Biochemist: The target is Peptidase A2 domain-containing protein: MIEFDYRQERLRTGEIIFRPVAKVYLLRSGSEWIAEYFYIDSGADYTLIPYRMGRFLGLERKASEVKEIGGIGGVIGVRFAVAPMKIEKHQFGCTIAWAQIERVPFLLGRENVFGYFDITFQQRNRKTIFVWQRT

The starting minibinder is: SDKPDLIEVAKEFGLRLMEAIEAGDEKEAEEVIRELIIELRERDPNISRKTLKDQTLYAYGYGYAEAGGEDAQELEALFERIFDKVHNAL

This is the structural model for those sequences.
């Protein structure tokens, strides 16, 4: 059973909020695991990373052609690639939507991830609980 | 290991770099990148120039995004110029 605390964040208005994040590792070409905090987003079909992260992971060599995906504020161009992902001790392949712009958040989406983990949001406790379900 | 996560290193340097760029202070921006290179070399004395550049771009991209920057090609062009200048001077 894996637990992640919500992350305290300050909005530009000065308001303090707490958002559900998970510490996620992605494998860089050359065998190095790279960690980042991702917002846990059940409304997202795919895991999303900003341009800098896909460059750093080395996805340019294996990623798809650019495809548009929709969201609030319009469409963005992404390239898709499968990358090894690790959450705590669990490793699995994950389809990554690599944004071709920089100003996007790190989002942990449903594809691959929510089929492997049951995820419980405990809003009052400001925690998420990941339970591995893949056998 | 006892070393801080690259997440925190990247954010700290990226925020300082964002402030310098917004102020138009190129000298401070170069100093931030110099400090980051030194930090990365302390972590890995055998680190390649390519990896240094990639990790510096990662940190700058964080600061660039916090400043409202969106253009990936602009990000790469600006960082490559500053990184090469600083690295060649070491």
């Amino acid at each position: 059973m894996i637990e992640f605390d919500y992350r305290q964040e300050r909005l530009r208005t000065g308001e303090i909020i707490f958002r559900p994040v998970a510490k996620v590792y992605l494998l860089r070409s050359g065998s190095e695991w790279i960690a980042e905090y991702f917002y846990i987003d059940s409304g997202a079909d795919y895991t999303l990373i900003p341009y800098r992260m896909g460059r750093f992971l080395g996805l340019e060599r294996k990623a798809s052609e650019v495809k548009e995906i929709g969201g609030i504020g319009g469409v963005i161009g992404v390239r898709f690639a499968v990358a090894p992902m690790k959450i705590e001790k669990h490793q699995f392949g994950c389809t990554i939507a690599w944004a071709q712009i920089e100003r996007v958040p790190f989002l942990l989406g449903r594809e691959n991830v929510f089929g492997y983990f049951d995820i419980t949001f405990q809003q009052r406790n400001r925690k998420t609980i990941f339970v591995w379900q893949r056998t | 290991s006892d070393k801080p996560d690259l997440i925190e290193v990247a954010k700290e340097f990226g925020l300082r770099l964002m402030e310098a760029i917004e102020a138009g202070d190129e000298k401070e921006a170069e100093e931030v990148i110099r400090e980051l290179i030194i930090e990365l070399r302390e972590r890995d004395p055998n680190i390649s120039r390519k990896t240094l550049k990639d990790q510096t771009l990662y940190a700058y991209g964080y600061g660039y995004a916090e400043a409202g920057g969106e253009d990936a090609q602009e990000l790469e062009a600006l960082f490559e110029r500053i990184f090469d200048k600083v690295h060649n001077a070491l």

Structural biologist: All the structures and binding effects we discuss are computed predictions, not measurements.

Biochemist: The first trial is Q55L, in binder helix 3, where Gln55 rests against the target's Phe56. If I order it, should I expect better or worse binding?

Structural biologist: Better; predicted binding improves, and this becomes the working design. Leu55 also meets Phe56, and a hydrocarbon probably suits that ring better than an amide does. The binder shifts too, trading several contacts elsewhere, so the gain may not be purely local.

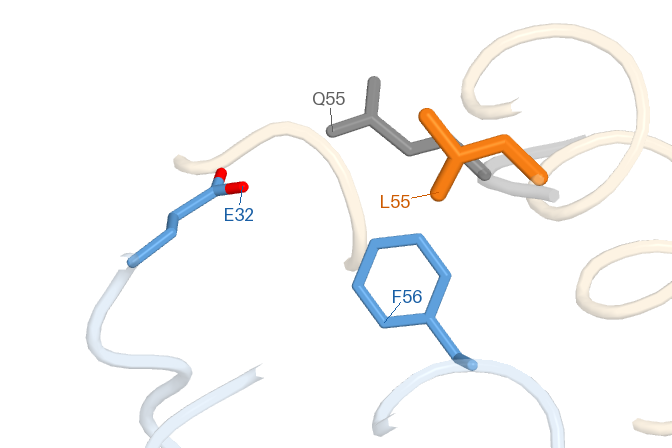
Q55L beside target Glu32 and Phe56, with the old side chain gray, the new one orange and target residues blue. Each close-up shows one of several predicted models, with close polar atoms joined by dashes; the discussion ignores those that don't recur across predictions.

Biochemist: Binder Leu57 lies against the target's Arg55. Is binding preserved with L57P?

Structural biologist: No, it's predicted to fall sharply, with no reliable placement of the binder. Proline lacks a backbone amide hydrogen and probably disrupts helix 3. Leucine stays.

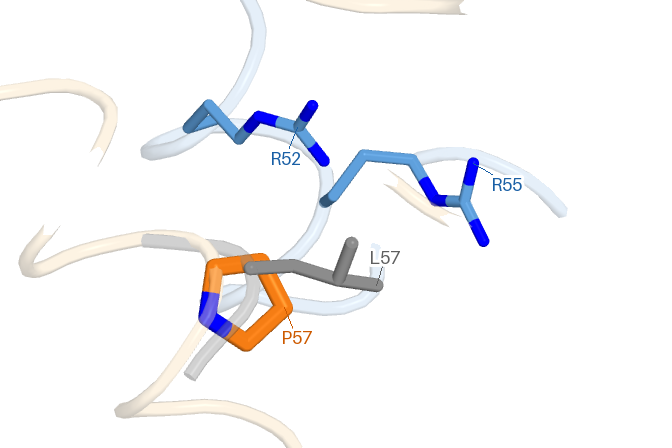
L57P near target Arg52 and Arg55.

Biochemist: Binder Tyr58 touches the target's Arg52, Met53 and Phe56. Y58L: good idea or bad?

Structural biologist: Bad idea; modelled binding drops steeply. Leucine keeps Arg52 and Phe56 but misses Met53, and binder Gly68 loses its backbone hydrogen bond to target Arg103. The broad aromatic ring probably fills this site better, and Tyr58 remains.

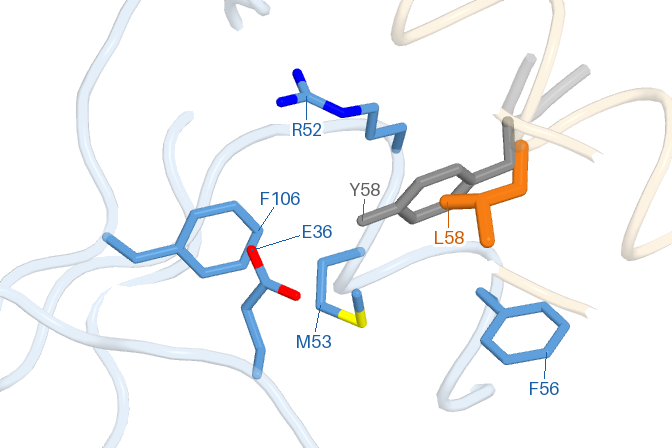
Y58L among target Glu36, Arg52, Met53, Phe56 and Phe106.

Biochemist: Pro4, in binder helix 1, has no lasting target contact. Is P4N predicted to be the better binder?

Structural biologist: Yes, predicted better, and it's carried forward. Asn4 hydrogen-bonds to the backbone of target Trp33 and Ala35 and leans on Ile34. An amide can both donate and accept hydrogen bonds, which likely suits this strand.

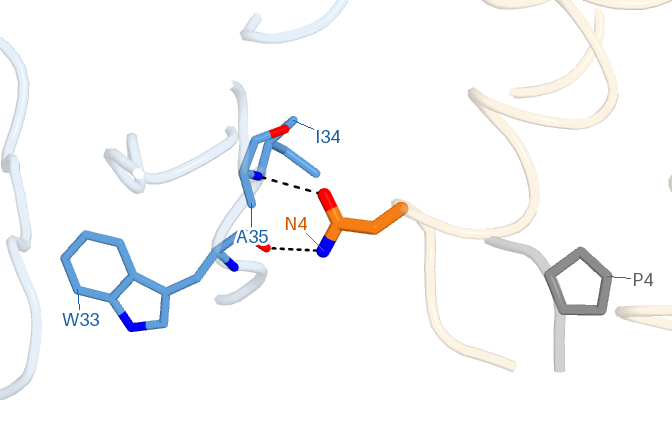
P4N at target Trp33, Ile34 and Ala35, with the old binder overlaid on the new pose.

Biochemist: In the binder, Lys50 sits near target Arg61, Tyr58 against Arg52 and Met53, and Tyr64 against Glu102 and Arg103. Is K50E/Y58K/Y64R affinity-enhancing, reducing or neutral?

Structural biologist: Strongly affinity-reducing in the prediction, so none is kept. No dependable bound arrangement emerges. Losing the Tyr58 ring is a plausible cause, but the three swaps can't be separated.

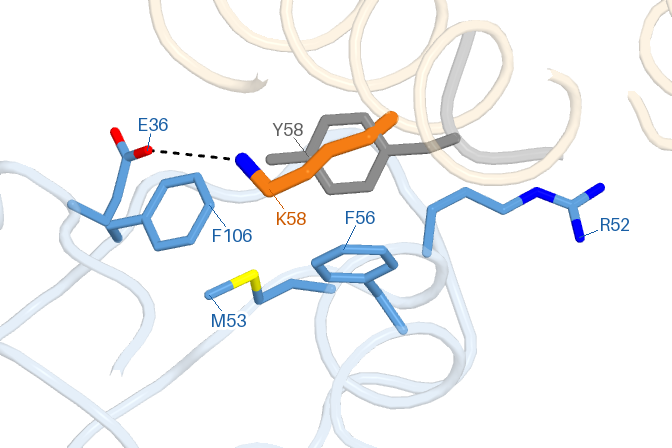
Y58K among target Glu36, Arg52, Met53, Phe56 and Phe106.

Biochemist: Binder Asn4 bonds to the backbone of target Trp33 and Ala35. After N4Q, does the binder hold more or less avidly?

Structural biologist: Less avidly, the predictions suggest. Glutamine still bonds to Ala35 but loses Trp33, although binder Ile7 now reaches target Ile34. The extra methylene probably puts the amide out of register with the strand. Asn4 stays.

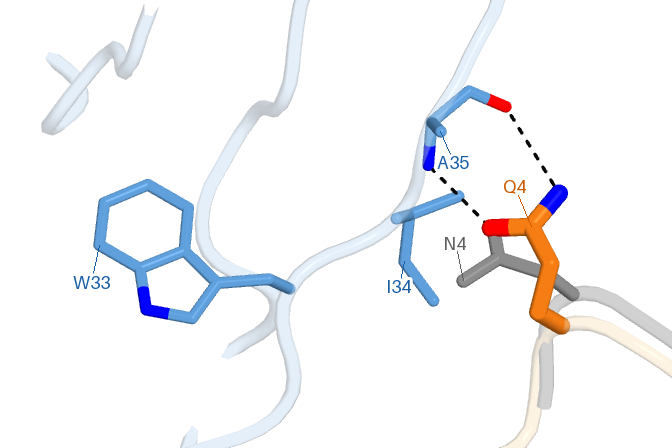
N4Q alongside target Trp33, Ile34 and Ala35.

Biochemist: Binder Lys3 forms a salt bridge with target Glu32 and touches Phe56. Would K3I bind better or worse than the working design?

Structural biologist: Better; computed binding improves, and the swap is kept. Ile3 nestles against target Glu32, Ile34 and Phe56, and binder Ile7 also meets Ile34. Covering this hydrophobic patch apparently outweighs losing both the salt bridge and binder Thr51's hydrogen bond to target Arg28.

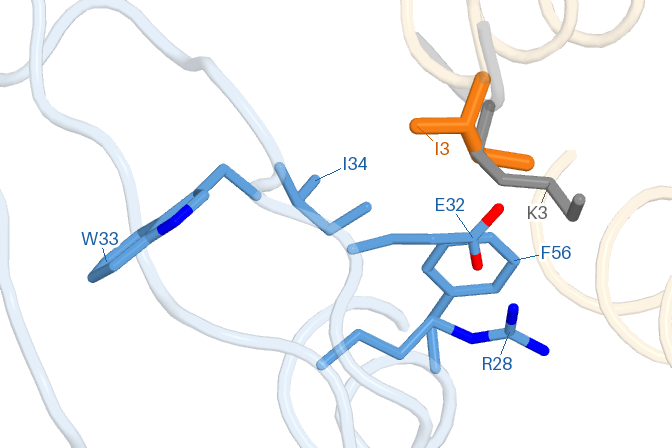
K3I with target Arg28, Glu32, Trp33, Ile34 and Phe56.

Biochemist: Binder Lys50 is now near another positive charge, target Arg28. Does binding survive K50R?

Structural biologist: Yes, it's essentially preserved in the model. Arg50 finds no stable partner and keeps the same charge, which may be why little changes. The working design retains lysine.

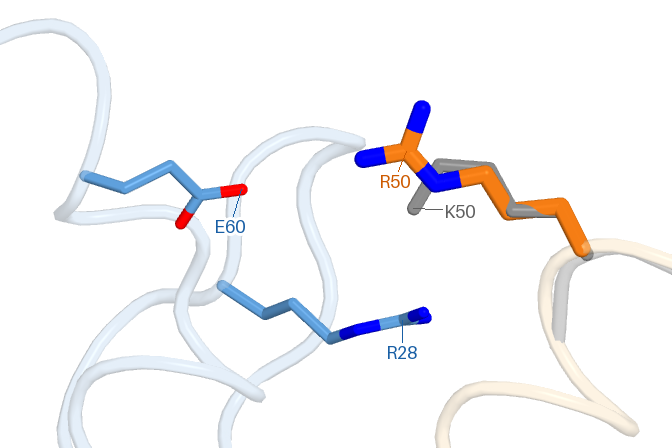
K50R near target Arg28 and Glu60.

Biochemist: Binder Gly61 grazes target Arg52 and Glu102, and binder Ala65 touches Glu102. The binder's loop residue Gln73 meets target Tyr51 and bonds to the Gln100 backbone. Is G61D/A65G/Q73M a good or bad idea?

Structural biologist: Neither, really; predicted binding holds steady, and the swaps aren't kept. Asp61 pairs with target Arg55 and Gly65's backbone bonds to Arg103, but Met73 loses its hold. Binder Asp54 and Glu80 give up their own bridges to Arg55, so gains and losses may cancel.

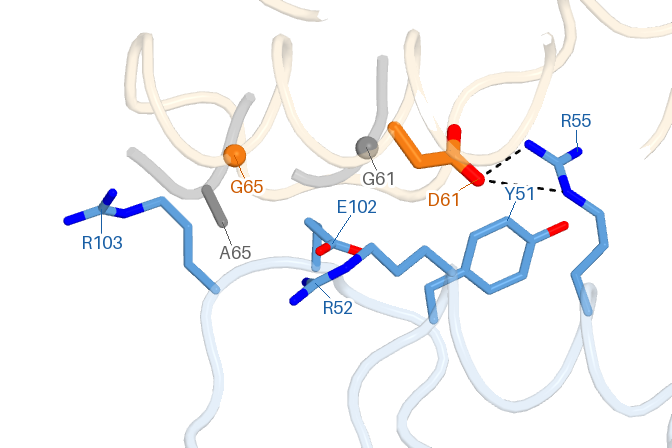
G61D/A65G with target Tyr51, Arg52, Arg55, Glu102 and Arg103.

Biochemist: Tyr64, in binder helix 3, rests on target Glu102. Does Y64V come out ahead?

Structural biologist: Yes, it's predicted better and joins the working design. Valine still touches Glu102, while binder Asp54 loses its salt bridge to target Arg55. These contacts don't explain the gain.

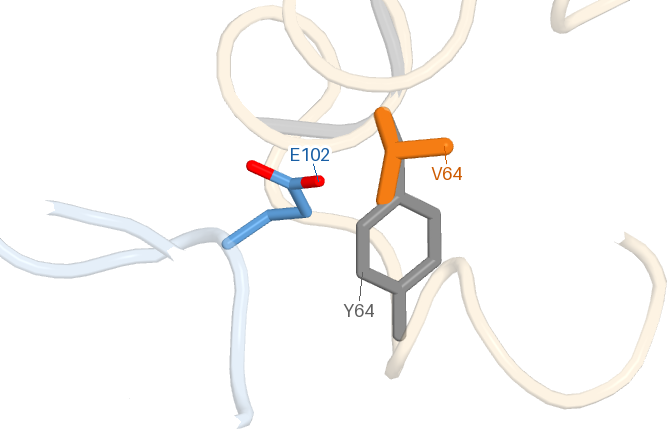
Y64V next to target Glu102.

Biochemist: Binder Ile7 contacts target Ile34 and Phe56, while binder Gly61 skims Arg52 and Glu102, and Ala65 meets Glu102. How would you categorise I7M/G61A/A65G?

Structural biologist: Affinity-neutral, as computed, so the working design stands. Met7 keeps only Phe56, Ala61 settles against Arg52, and Gly65's backbone bonds to target Arg103. It looks like an even exchange of contacts.

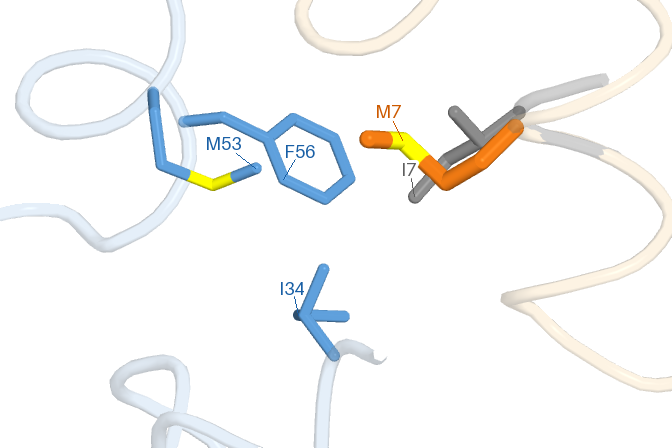
I7M near target Ile34, Met53 and Phe56.

Biochemist: Binder Ala65 still touches target Glu102, binder Asp71 brushes target Gln100, and Phe79 in helix 4 has no persistent target contact. Is binding more or less avid after A65Q/D71N/F79V?

Structural biologist: More avid, by prediction, and all three carry forward. Gln65 hydrogen-bonds to target Arg52 and the backbone of Glu102 and Val104, linking a helix and a loop. Asn71 remains marginal, Val79 has no steady partner, and binder Asp54 regains target Arg55. Gln65 looks the likeliest contributor, but no variant isolates it.

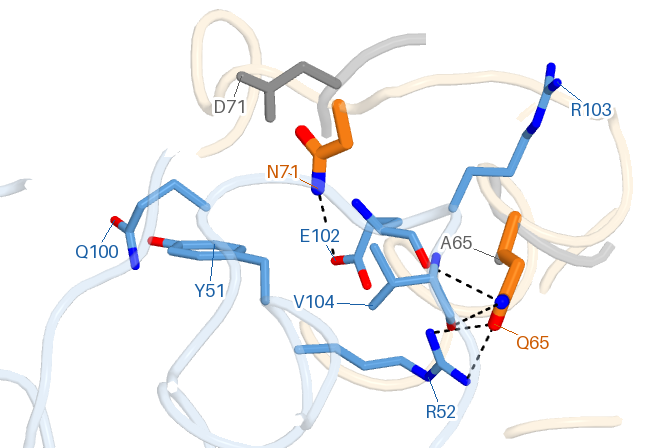
A65Q/D71N with target Tyr51, Arg52, Gln100, Glu102, Arg103 and Val104.

Biochemist: Binder Tyr58 covers target Arg52, Met53 and Phe56. In the binder's loop, Gly69 just reaches target Arg103, and Asn71 grazes target Gln100 and Ile101. Is binding preserved in Y58L/G69D/N71I?

Structural biologist: No, modelled binding is greatly reduced, and the set is dropped. Both loop positions disengage, and binder Tyr62 and Gln65 lose contacts with Arg52. Leu58 reaches all of tyrosine's partners this time, suggesting that touching them can't replace the ring, though the loop swaps may also cost something.

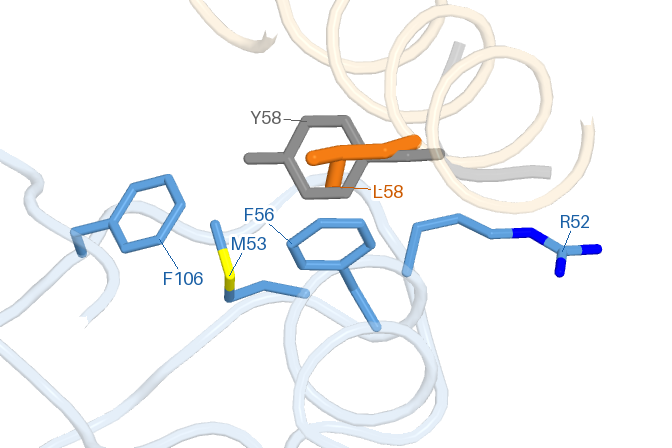
Y58L against target Arg52, Met53, Phe56 and Phe106.

Biochemist: Binder Asp54 bridges to target Arg28 and Arg55 and touches Phe56, while Leu75 and Ala77 in helix 4 have no regular target partner. D54G/L75K/A77D: good or bad for binding?

Structural biologist: Neither; expected binding is level, and nothing is adopted. Gly54 scarcely reaches Phe56, and Lys75 and Asp77 remain unengaged. Binder Thr51 gains a hydrogen bond to Arg28 and Lys50 no longer crowds that charge, perhaps offsetting the lost bridges.

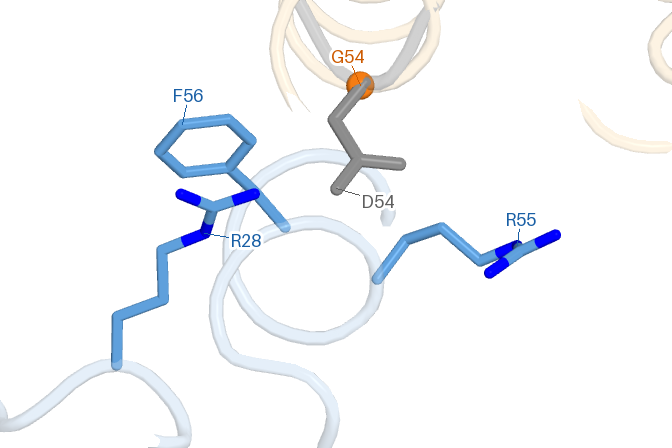
D54G near target Arg28, Arg55 and Phe56.

Biochemist: Binder Gly69 makes only glancing contact with target Arg103. Is G69L predicted to bind better?

Structural biologist: No, predicted comparable, so glycine stays. Leucine hardly meets Arg103 either, so its added bulk probably buries little target surface.

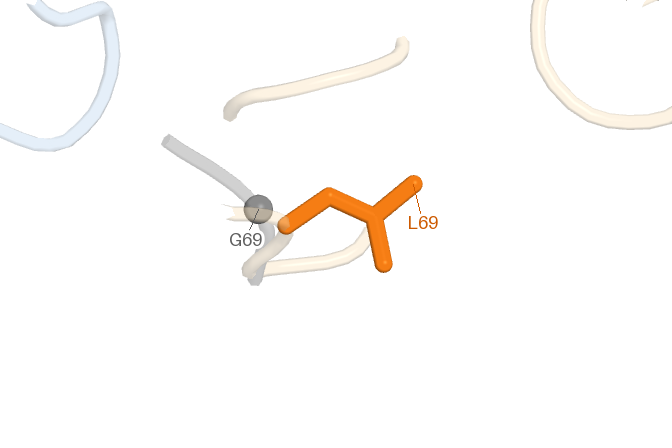
G69L, with no target residue close enough to draw.

Biochemist: Binder Ile3 sits against target Glu32, Ile34 and Phe56, binder Thr51 brushes Arg28, and binder Glu80 pairs with Arg55. Does I3M/T51E/E80K enhance affinity, reduce it or neither?

Structural biologist: It's predicted to be affinity-neutral and isn't kept. Met3 retains Ile34 and Phe56. Glu51 gains a salt bridge to Arg28 but approaches the negative Glu32, while Lys80 puts a positive charge by Arg55. The electrostatic changes may roughly balance.

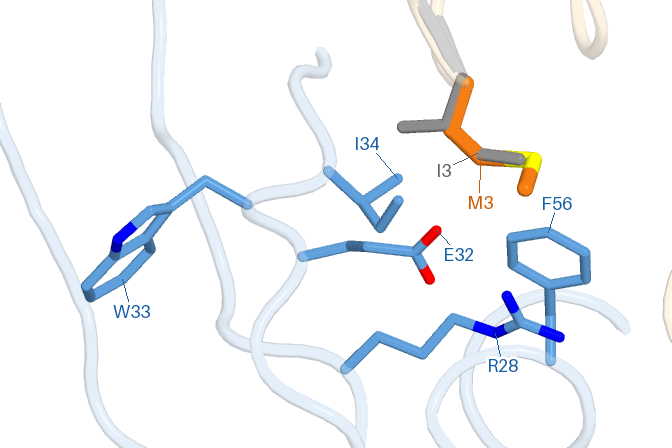
I3M with target Arg28, Glu32, Trp33, Ile34 and Phe56.

Biochemist: Which design ranks highest overall?

Structural biologist: The one carrying K3I/P4N/Q55L/Y64V/A65Q/D71N/F79V. It's predicted to bind far better than the start, with a confidently modelled interface.

Its sequence is: SDINDLIEVAKEFGLRLMEAIEAGDEKEAEEVIRELIIELRERDPNISRKTLKDLTLYAYGYGVQEAGGENAQELEALVERIFDKVHNAL

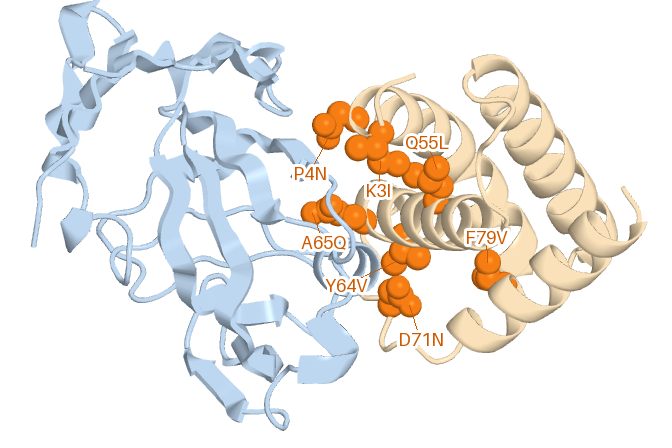
The final complex, with the target pale blue, the binder pale orange and side chains that differ from the start as orange spheres.

Biochemist: So what does this target want from a binder?

Structural biologist: The predictions favor hydrophobic cover for target Ile34 and Phe56, supplied by binder Ile3, Ile7 and Leu55, and an aromatic Tyr58 over target Arg52, Met53 and Phe56. They favor amides that reach the target's backbone: the short Asn4 at the Trp33 to Ala35 strand, and probably Gln65 at the Glu102 to Val104 loop. Valine is preferred to tyrosine at binder position 64, for unclear reasons.

Binder Asp54, Glu76 and Glu80 complement target Arg55, although rearranging salt bridges there brings no predicted gain, nor does bulk at position 69. The things to avoid are proline at 57 in helix 3, proline or the longer glutamine at 4, and giving up the ring at 58.